Q: The target is the YbjN domain-containing protein from Schaalia hyovaginalis.

Target sequence: MMGTENGGASLPGASSAVAPVTQERLKAILDSKNWHWFIDNEGDLGGIWDGNTFFFMLVGKESTILRIQGNLNRRLSMEHLDEVREFILEWHRDKLWPTAAHHITDDGDLRIEIDHCIDWECGASDAQLLQQIECTLGTGNQFFDALLERVGE

Starting minibinder: SKAPFENVKGLLEDLRQKFDDAYEATGGKDKDVDYFRKILEIIKDHFERTIEEHGLEAVSEELLKDILGLIESLEEDLEEVVRNN

The two are predicted to dock like this:
């Protein structure tokens, strides 16, 4: 076996092919994991992981930015507002991703979401896409679990 | 890859499981029942689009009965929670 130098650092296998990111490729990646998905009324791809809803959107002028958005499956009481804001600030200080936000609903409750956006203008391999999806699902649900623990829910 | 209608059944099974877990954890008082209802409506709309795209002849009678049964049972249970809250 000839020794590998810098050239051995590439992603291996057939998934090393770089191609434009499309919703059909995202569906195929989810299918490869035996993960179920839907298309909502706005045409966005989504699914449910650990009871939380995640969307995989292609946004931007040329639809080349993958936005993965996760939504906590319950609303929180406004009594938790200060703790929620403090936890989100701590999360952003200590973690690379995802970003997190709270929203106040018309009923006066808190809705919690996370986001992770990646610019794939130059295309992506299947391995790169799967890695970003798995990372965002995992860390997004980690955020939701940690938030719920912090506020005693 | 997975057949389109088996994907629909899987979505309903995922929702069924999470609803059951939340229902048990709250003793039937889940305050976020509207969240589950919204997700069910999204899945039902997706099911309708799947029918439009592939046709009903693409689904077996058994799979179709499973899908419709899951939808009906979820709707009944969600309505019961709304009535009891």
């Amino acid at each position: 076996m000839m020794g590998t130098e810098n050239g051995g650092a590439s992603l291996p296998g057939a998934s090393s092919a770089v191609a434009p990111v499309t919703q059909e490729r995202l569906k195929a990646i989810l299918d490869s994991k035996n993960w179920h998905w839907f298309i909502d009324n706005e045409g966005d791809l989504g699914g449910i992981w650990d009871g939380n809803t995640f969307f995989f959107m292609l946004v931007g002028k040329e639809s080349t930015i993958l936005r993965i958005q996760g939504n906590l499956n319950r609303r929180l009481s406004m009594e938790h507002l200060d703790e929620v804001r403090e936890f989100i600030l701590e999360w952003h200080r200590d973690k690379l991703w995802p970003t997190a936000a709270h929203h106040i609903t018309d009923d006066g409750d808190l809705r919690i979401e996370i986001d992770h956006c990646i610019d794939w203008e130059c295309g992506a391999s299947d391995a790169q896409l799967l890695q970003q999806i798995e990372c965002t699902l995992g860390t997004g649900n980690q955020f939701f679990d940690a938030l719920l623990e912090r506020v005693g829910e | 890859s997975k057949a389109p209608f088996e994907n629909v059944k899987g979505l309903l099974e995922d929702l069924r499981q999470k609803f059951d877990d939340a229902y048990e954890a709250t003793g039937g008082k889940d305050k976020d029942v509207d969240y589950f209802r919204k997700i069910l409506e999204i899945i039902k709309d997706h099911f309708e689009r799947t029918i439009e795209e592939h046709g009903l002849e693409a689904v077996s009678e058994e799979l179709l009965k499973d899908i419709l049964g899951l939808i009906e049972s979820l709707e009944e249970d969600l309505e019961e929670v709304v009535r009891n809250n």

A: All structures and binding outcomes here are computed predictions, and none is a measurement.

Q: What does A22->V + E41->K do to the starting binder?

A: Neither A22 in helix 1 nor E41 in helix 2 has a steady target contact. The mutant comes out ahead in the prediction and becomes the working design. V22 still has no partner, K41 grazes target N41, and binder K18 gains a salt bridge to target D50. The benefit may be indirect, and neither mutation can be credited alone.

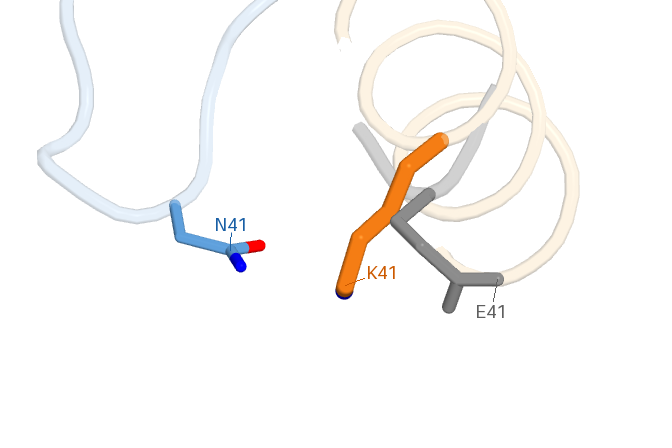
E41->K beside target N41, with the old side chain gray, the new one orange and target residues blue. In every panel, a dashed line is a polar contact in that particular model; a bond that most other predictions lack is treated as absent in the text.

Q: What about E13->L + D14->M in helix 1?

A: E13 makes no lasting contact, while D14 hydrogen-bonds to target H36. The predicted effect is strongly negative, so both are dropped. M14 rests against target H36 and I48, but the hydrogen bond is gone and the binder shifts. Hydrophobic contact may be a poor substitute for that bond, though L13 could contribute.

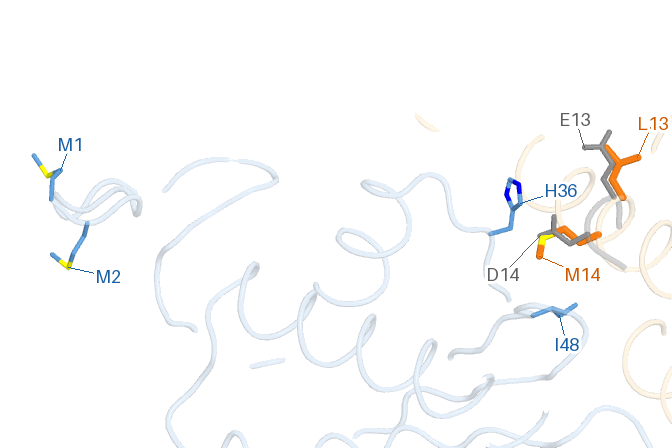
E13->L + D14->M with target M1, M2, H36 and I48.

Q: And D14->H alone?

A: This replaces the same aspartate bonded to target H36, and it is heavily disfavored by the calculation. H14 touches target I48 instead, and binder D32 loses its contacts with target R74 and R75. A carboxylate probably partners target H36 better than a second histidine does. D14 stays.

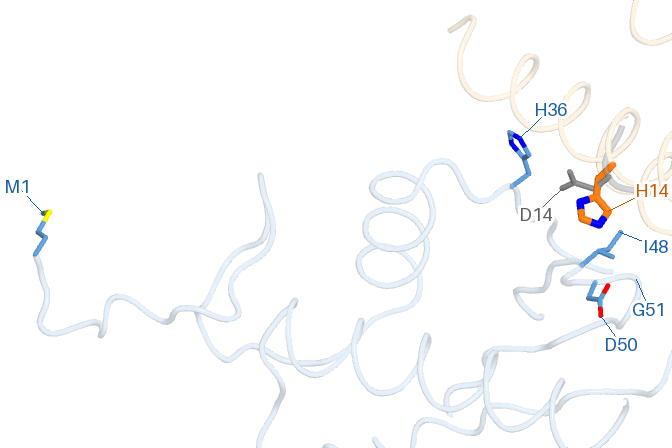
D14->H with target M1, H36, I48, D50 and G51.

Q: How does N7->K + H46->Y fare?

A: N7, in helix 1, lies against target H36 and hydrogen-bonds to the W37 backbone. H46, in helix 2, contacts target W37, F38 and I39 and bonds to the I39 backbone. The pair comes out far behind in the prediction and is discarded. No reliable binding arrangement emerges, possibly because two backbone anchors change at once.

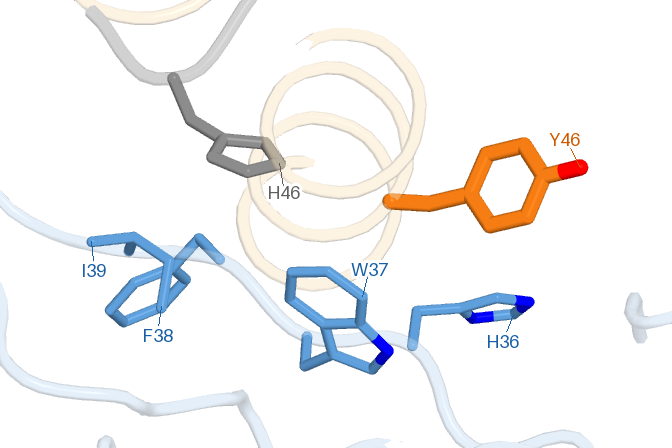
H46->Y laid onto the earlier design's pose, with target H36, W37, F38 and I39.

Q: What happens with just H46->I?

A: The histidine being replaced covers target W37 through I39 and supplies a backbone hydrogen bond. This mutation is predicted to impair binding severely, so H46 remains. Again the binder cannot be placed with confidence. Isoleucine has neither a flat ring nor a polar side chain, which suggests that histidine's shape, bonding or both matter here.

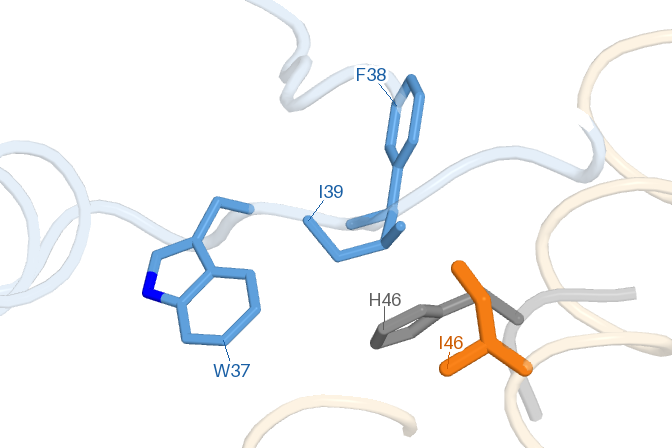
H46->I with target W37, F38 and I39.

Q: What is the prediction for K9->E + D14->E?

A: K9, in helix 1, has no regular partner, and D14 bonds to target H36. The calculation strongly disfavors the mutant, and it is set aside. Its placement is too uncertain for contacts to explain why. The charge reversal, the longer acid or their combination could be responsible.

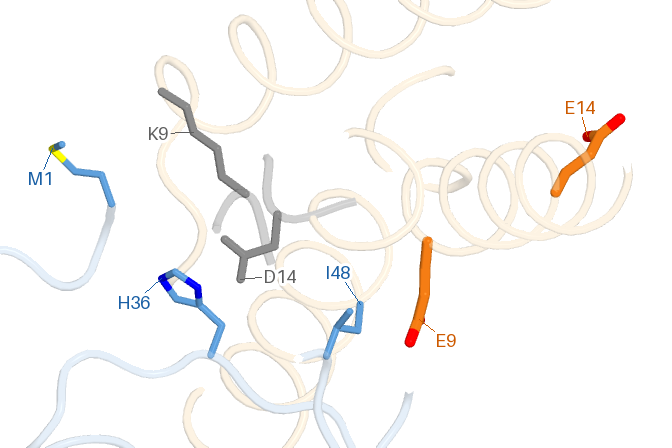
K9->E + D14->E laid onto the earlier design's pose, with target M1, H36 and I48.

Q: How about K18->Y, further along helix 1?

A: K18 touches target D50 and G51, forming both a salt bridge and a backbone hydrogen bond with D50. The mutation is predicted to improve binding and joins the working design. Y18 contacts target G51 and N73 and bonds to the N73 backbone. Binder D14 now touches target I48, while binder D32 and D34 form salt bridges with target R111 and R75, respectively. The gain may owe as much to these adjustments as to the ring itself.

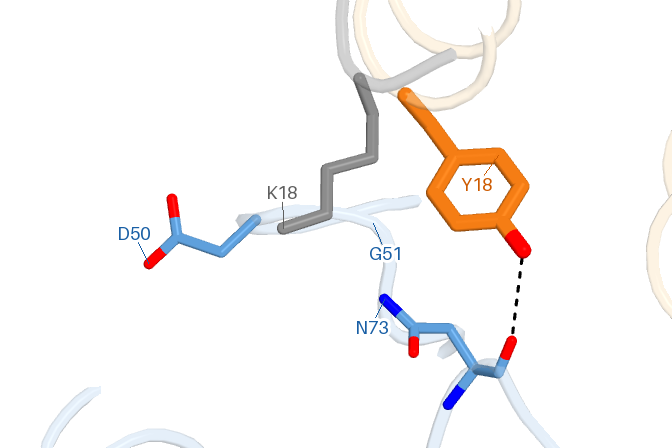
K18->Y with target D50, G51 and N73.

Q: What comes of Y35->T + D45->Q in helix 2?

A: Y35 sits against target T53 and N73, hydrogen-bonding to T53 and to the G51 and T53 backbones. D45 bonds to target N41. The predicted effect is about neutral, and neither is kept. T35 retains the target N73 contact and bonds to R111, while Q45 preserves the N41 bond. Binder L15 reaches target I48, but binder D32, D34 and I39 lose contacts, so gains and losses may cancel.

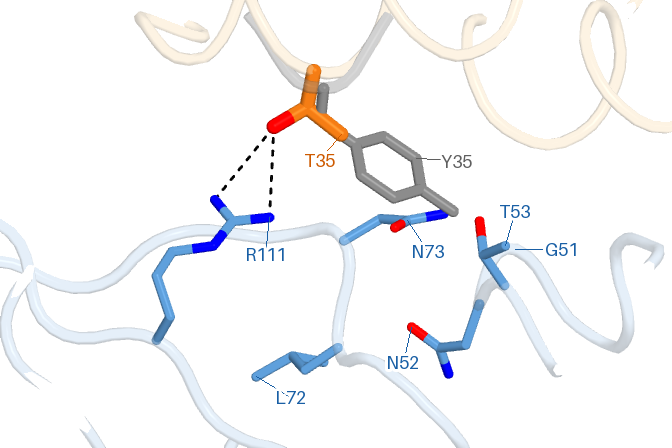
Y35->T with target G51, T53, N73 and R111 among the residues drawn.

Q: And L11->I + D32->V?

A: L11, in helix 1, nestles against target H36, W37 and F38. D32, in a loop, contacts target R74 and R75, bonds to the R75 backbone and pairs with the charge of R111. The mutant falls far behind in the prediction and is dropped. Neither new residue holds a contact, the binder shifts, and its Y18 loses the bond to target N73. Altered branching at 11 and lost charge at 32 are both plausible causes.

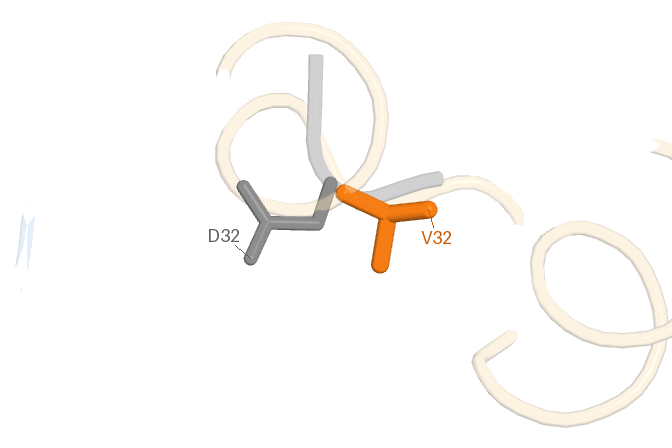
D32->V with the old binder laid onto the new pose and no target residue near enough to draw.

Q: What does N7->E do?

A: N7 touches target H36 and bonds to the W37 backbone. The predicted effect is sharply negative, so asparagine stays. E7 bonds to target H36 instead and sits near the negative charge of target D31, while binder D14 loses its own H36 bond. Charge repulsion and competition for the histidine probably compound the loss of the backbone bond.

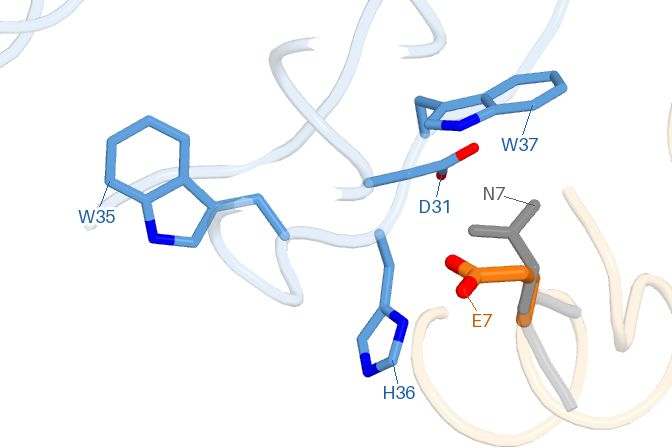
N7->E with target D31, W35, H36 and W37.

Q: Where does Y18->A + K31->V land?

A: Y18 contacts target G51 and N73, with a bond to the N73 backbone, and loop residue K31 has no steady partner. The pair is favored by the calculation, and both enter the working design. A18 keeps only the G51 contact and V31 makes none, but binder L15 and V22 now meet target I48 and R74, respectively. A small residue at 18 may let helix 1 settle closer, although an effect of V31 cannot be excluded.

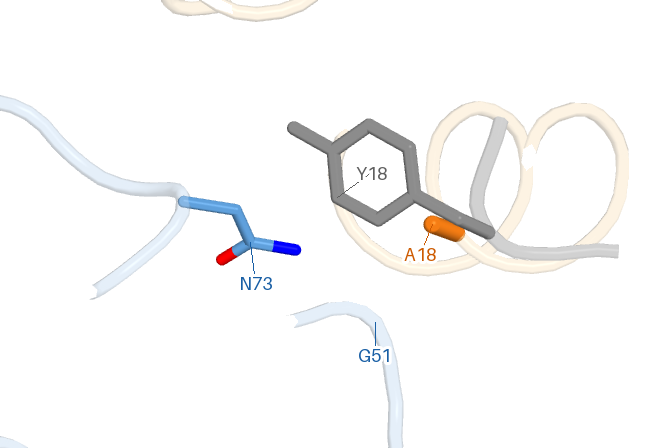
Y18->A with target G51 and N73.

Q: What about the binder mutations L15->F + I39->V?

A: Both original residues touch target I48, and binder I39, in helix 2, also touches target T53. The prediction comes out about level, leaving the working design unchanged. F15 keeps its contact, V39 only skims its partners, and binder D30 gains a salt bridge to target R75. This patch seems to tolerate some redistribution of hydrophobic bulk.

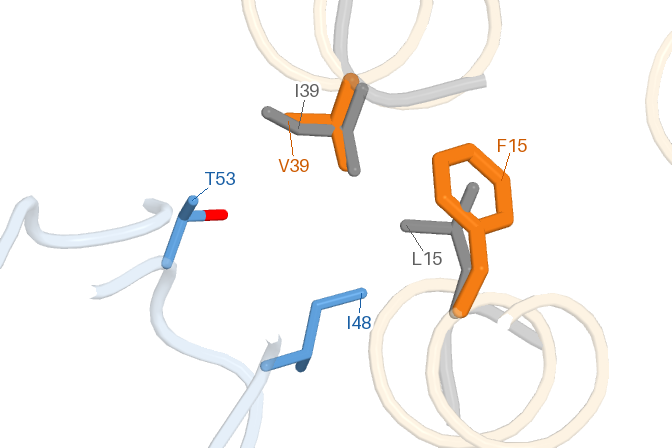
L15->F + I39->V with target I48 and T53.

Q: How does G10->Q + D14->E compare?

A: G10, in helix 1, brushes target H36, while D14 bonds to that histidine and touches target I48. Predicted binding hardly changes, and neither is adopted. Q10 leans on H36, and E14 preserves the aspartate's interactions. Glutamate can therefore fit at 14. That casts suspicion on K9->E in the earlier pair, though the surrounding sequence also differs.

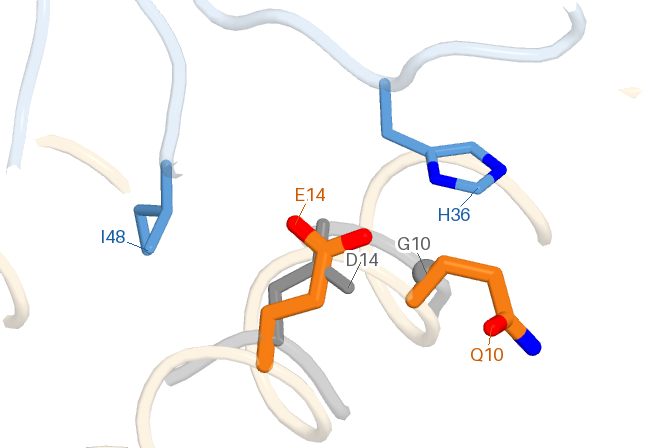
G10->Q + D14->E with target H36 and I48.

Q: And L15->D + V22->S in helix 1?

A: L15 rests on target I48, and V22 on target R74. The calculation has no real preference, so the working design stands. Both new residues make only glancing contacts. Binder T26 and F36 pick up target R74 and N73, respectively, and binder I39 trades target T53 for F38, which may compensate.

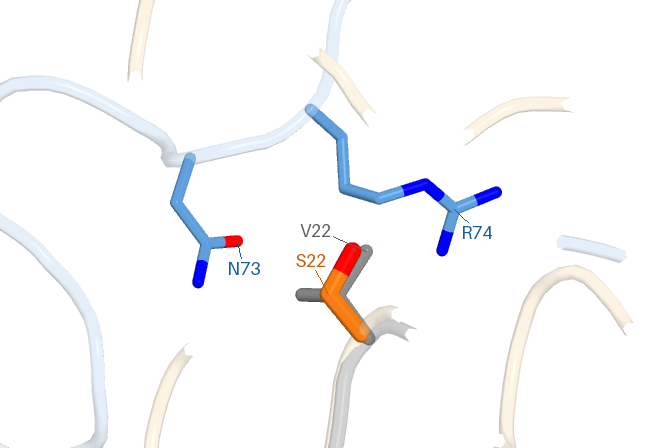
V22->S with target N73 and R74.

Q: What follows from S1->T + Y35->F?

A: S1, at the binder's tip, grazes target D31. Y35 hydrogen-bonds to target G51 and T53 and lies against T53 and N73. The mutant roughly ties in the prediction and is not retained. T1 meets D31 more fully, while F35 keeps the ring contacts without the hydrogen bonds. The hydroxyl appears dispensable, unless T1 offsets its loss.

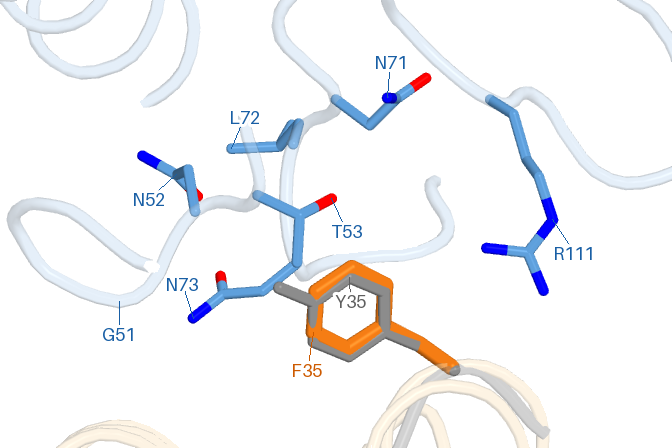
Y35->F with target residues including G51, T53 and N73.

Q: What is the result of V22->Q + Y35->T?

A: V22 contacts target R74, and Y35 engages target G51, T53 and N73. The predicted effect is essentially neutral, so neither carries forward. Q22 keeps the R74 contact and bonds to the N73 backbone, while T35 touches N73 and bonds to target R111. Binder D30 gains a salt bridge to target R75, and binder I39 leaves target T53. New polar contacts may balance the missing ring.

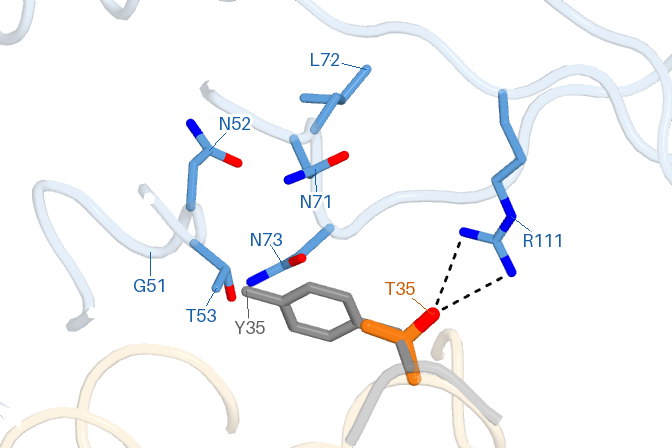
Y35->T with target residues including T53, N73 and R111.

Q: How about I39->M + D45->N in helix 2?

A: Binder I39 sits against target I48 and T53, and D45 bonds to target N41. Binding is predicted to stay about the same, and both original residues remain. M39 additionally reaches target F38, whereas N45 loses the bond and scarcely meets N41. Extra hydrophobic contact may make up for the weaker polar one.

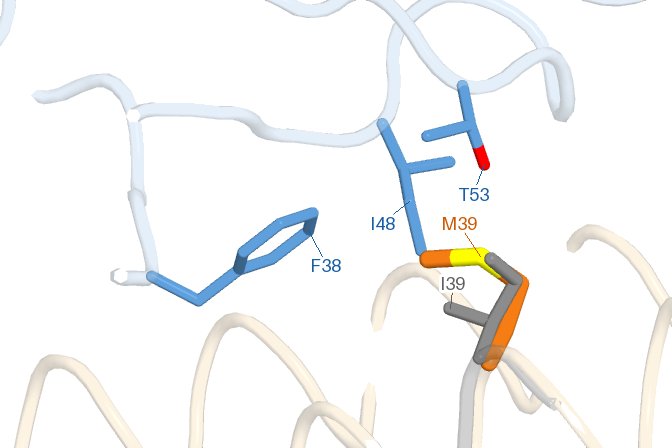
I39->M with target F38, I48 and T53.

Q: Which design is best overall?

A: It is the working design carrying K18->A + A22->V + K31->V + E41->K. It comes out far ahead of the start in the prediction, with a confidently modelled interface.

Its sequence: SKAPFENVKGLLEDLRQAFDDVYEATGGKDVDVDYFRKILKIIKDHFERTIEEHGLEAVSEELLKDILGLIESLEEDLEEVVRNN

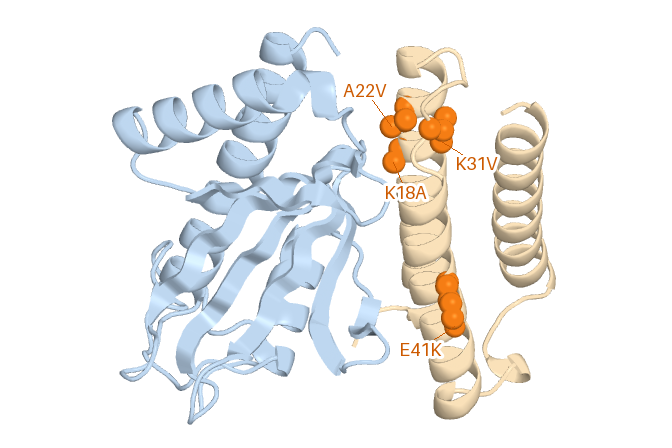
The whole final complex, with the target pale blue, the binder pale orange and side chains that differ from the start as orange spheres.

Q: What does this target want from a binder?

A: The predictions favor a close fit along target H36 through N41. On the binder, that means asparagine at 7 and histidine at 46 for backbone hydrogen bonds, an acid at 14 for target H36, and probably leucine at 11. Binder I42 and R49 also contact this stretch, though no mutant tests them.

Elsewhere, the favored design pairs binder acids at 32 and 34 with target R75, and the acid at 32 with R111 too. Alanine suffices at binder position 18, while 15, 22, 35, 39 and 45 accept varied side chains in the combinations tried.

The predictions argue against glutamate at 7, near target D31, against giving up the acid at 14, and against replacing H46. They also disfavor L11->I + D32->V and K9->E + D14->E, though only as pairs.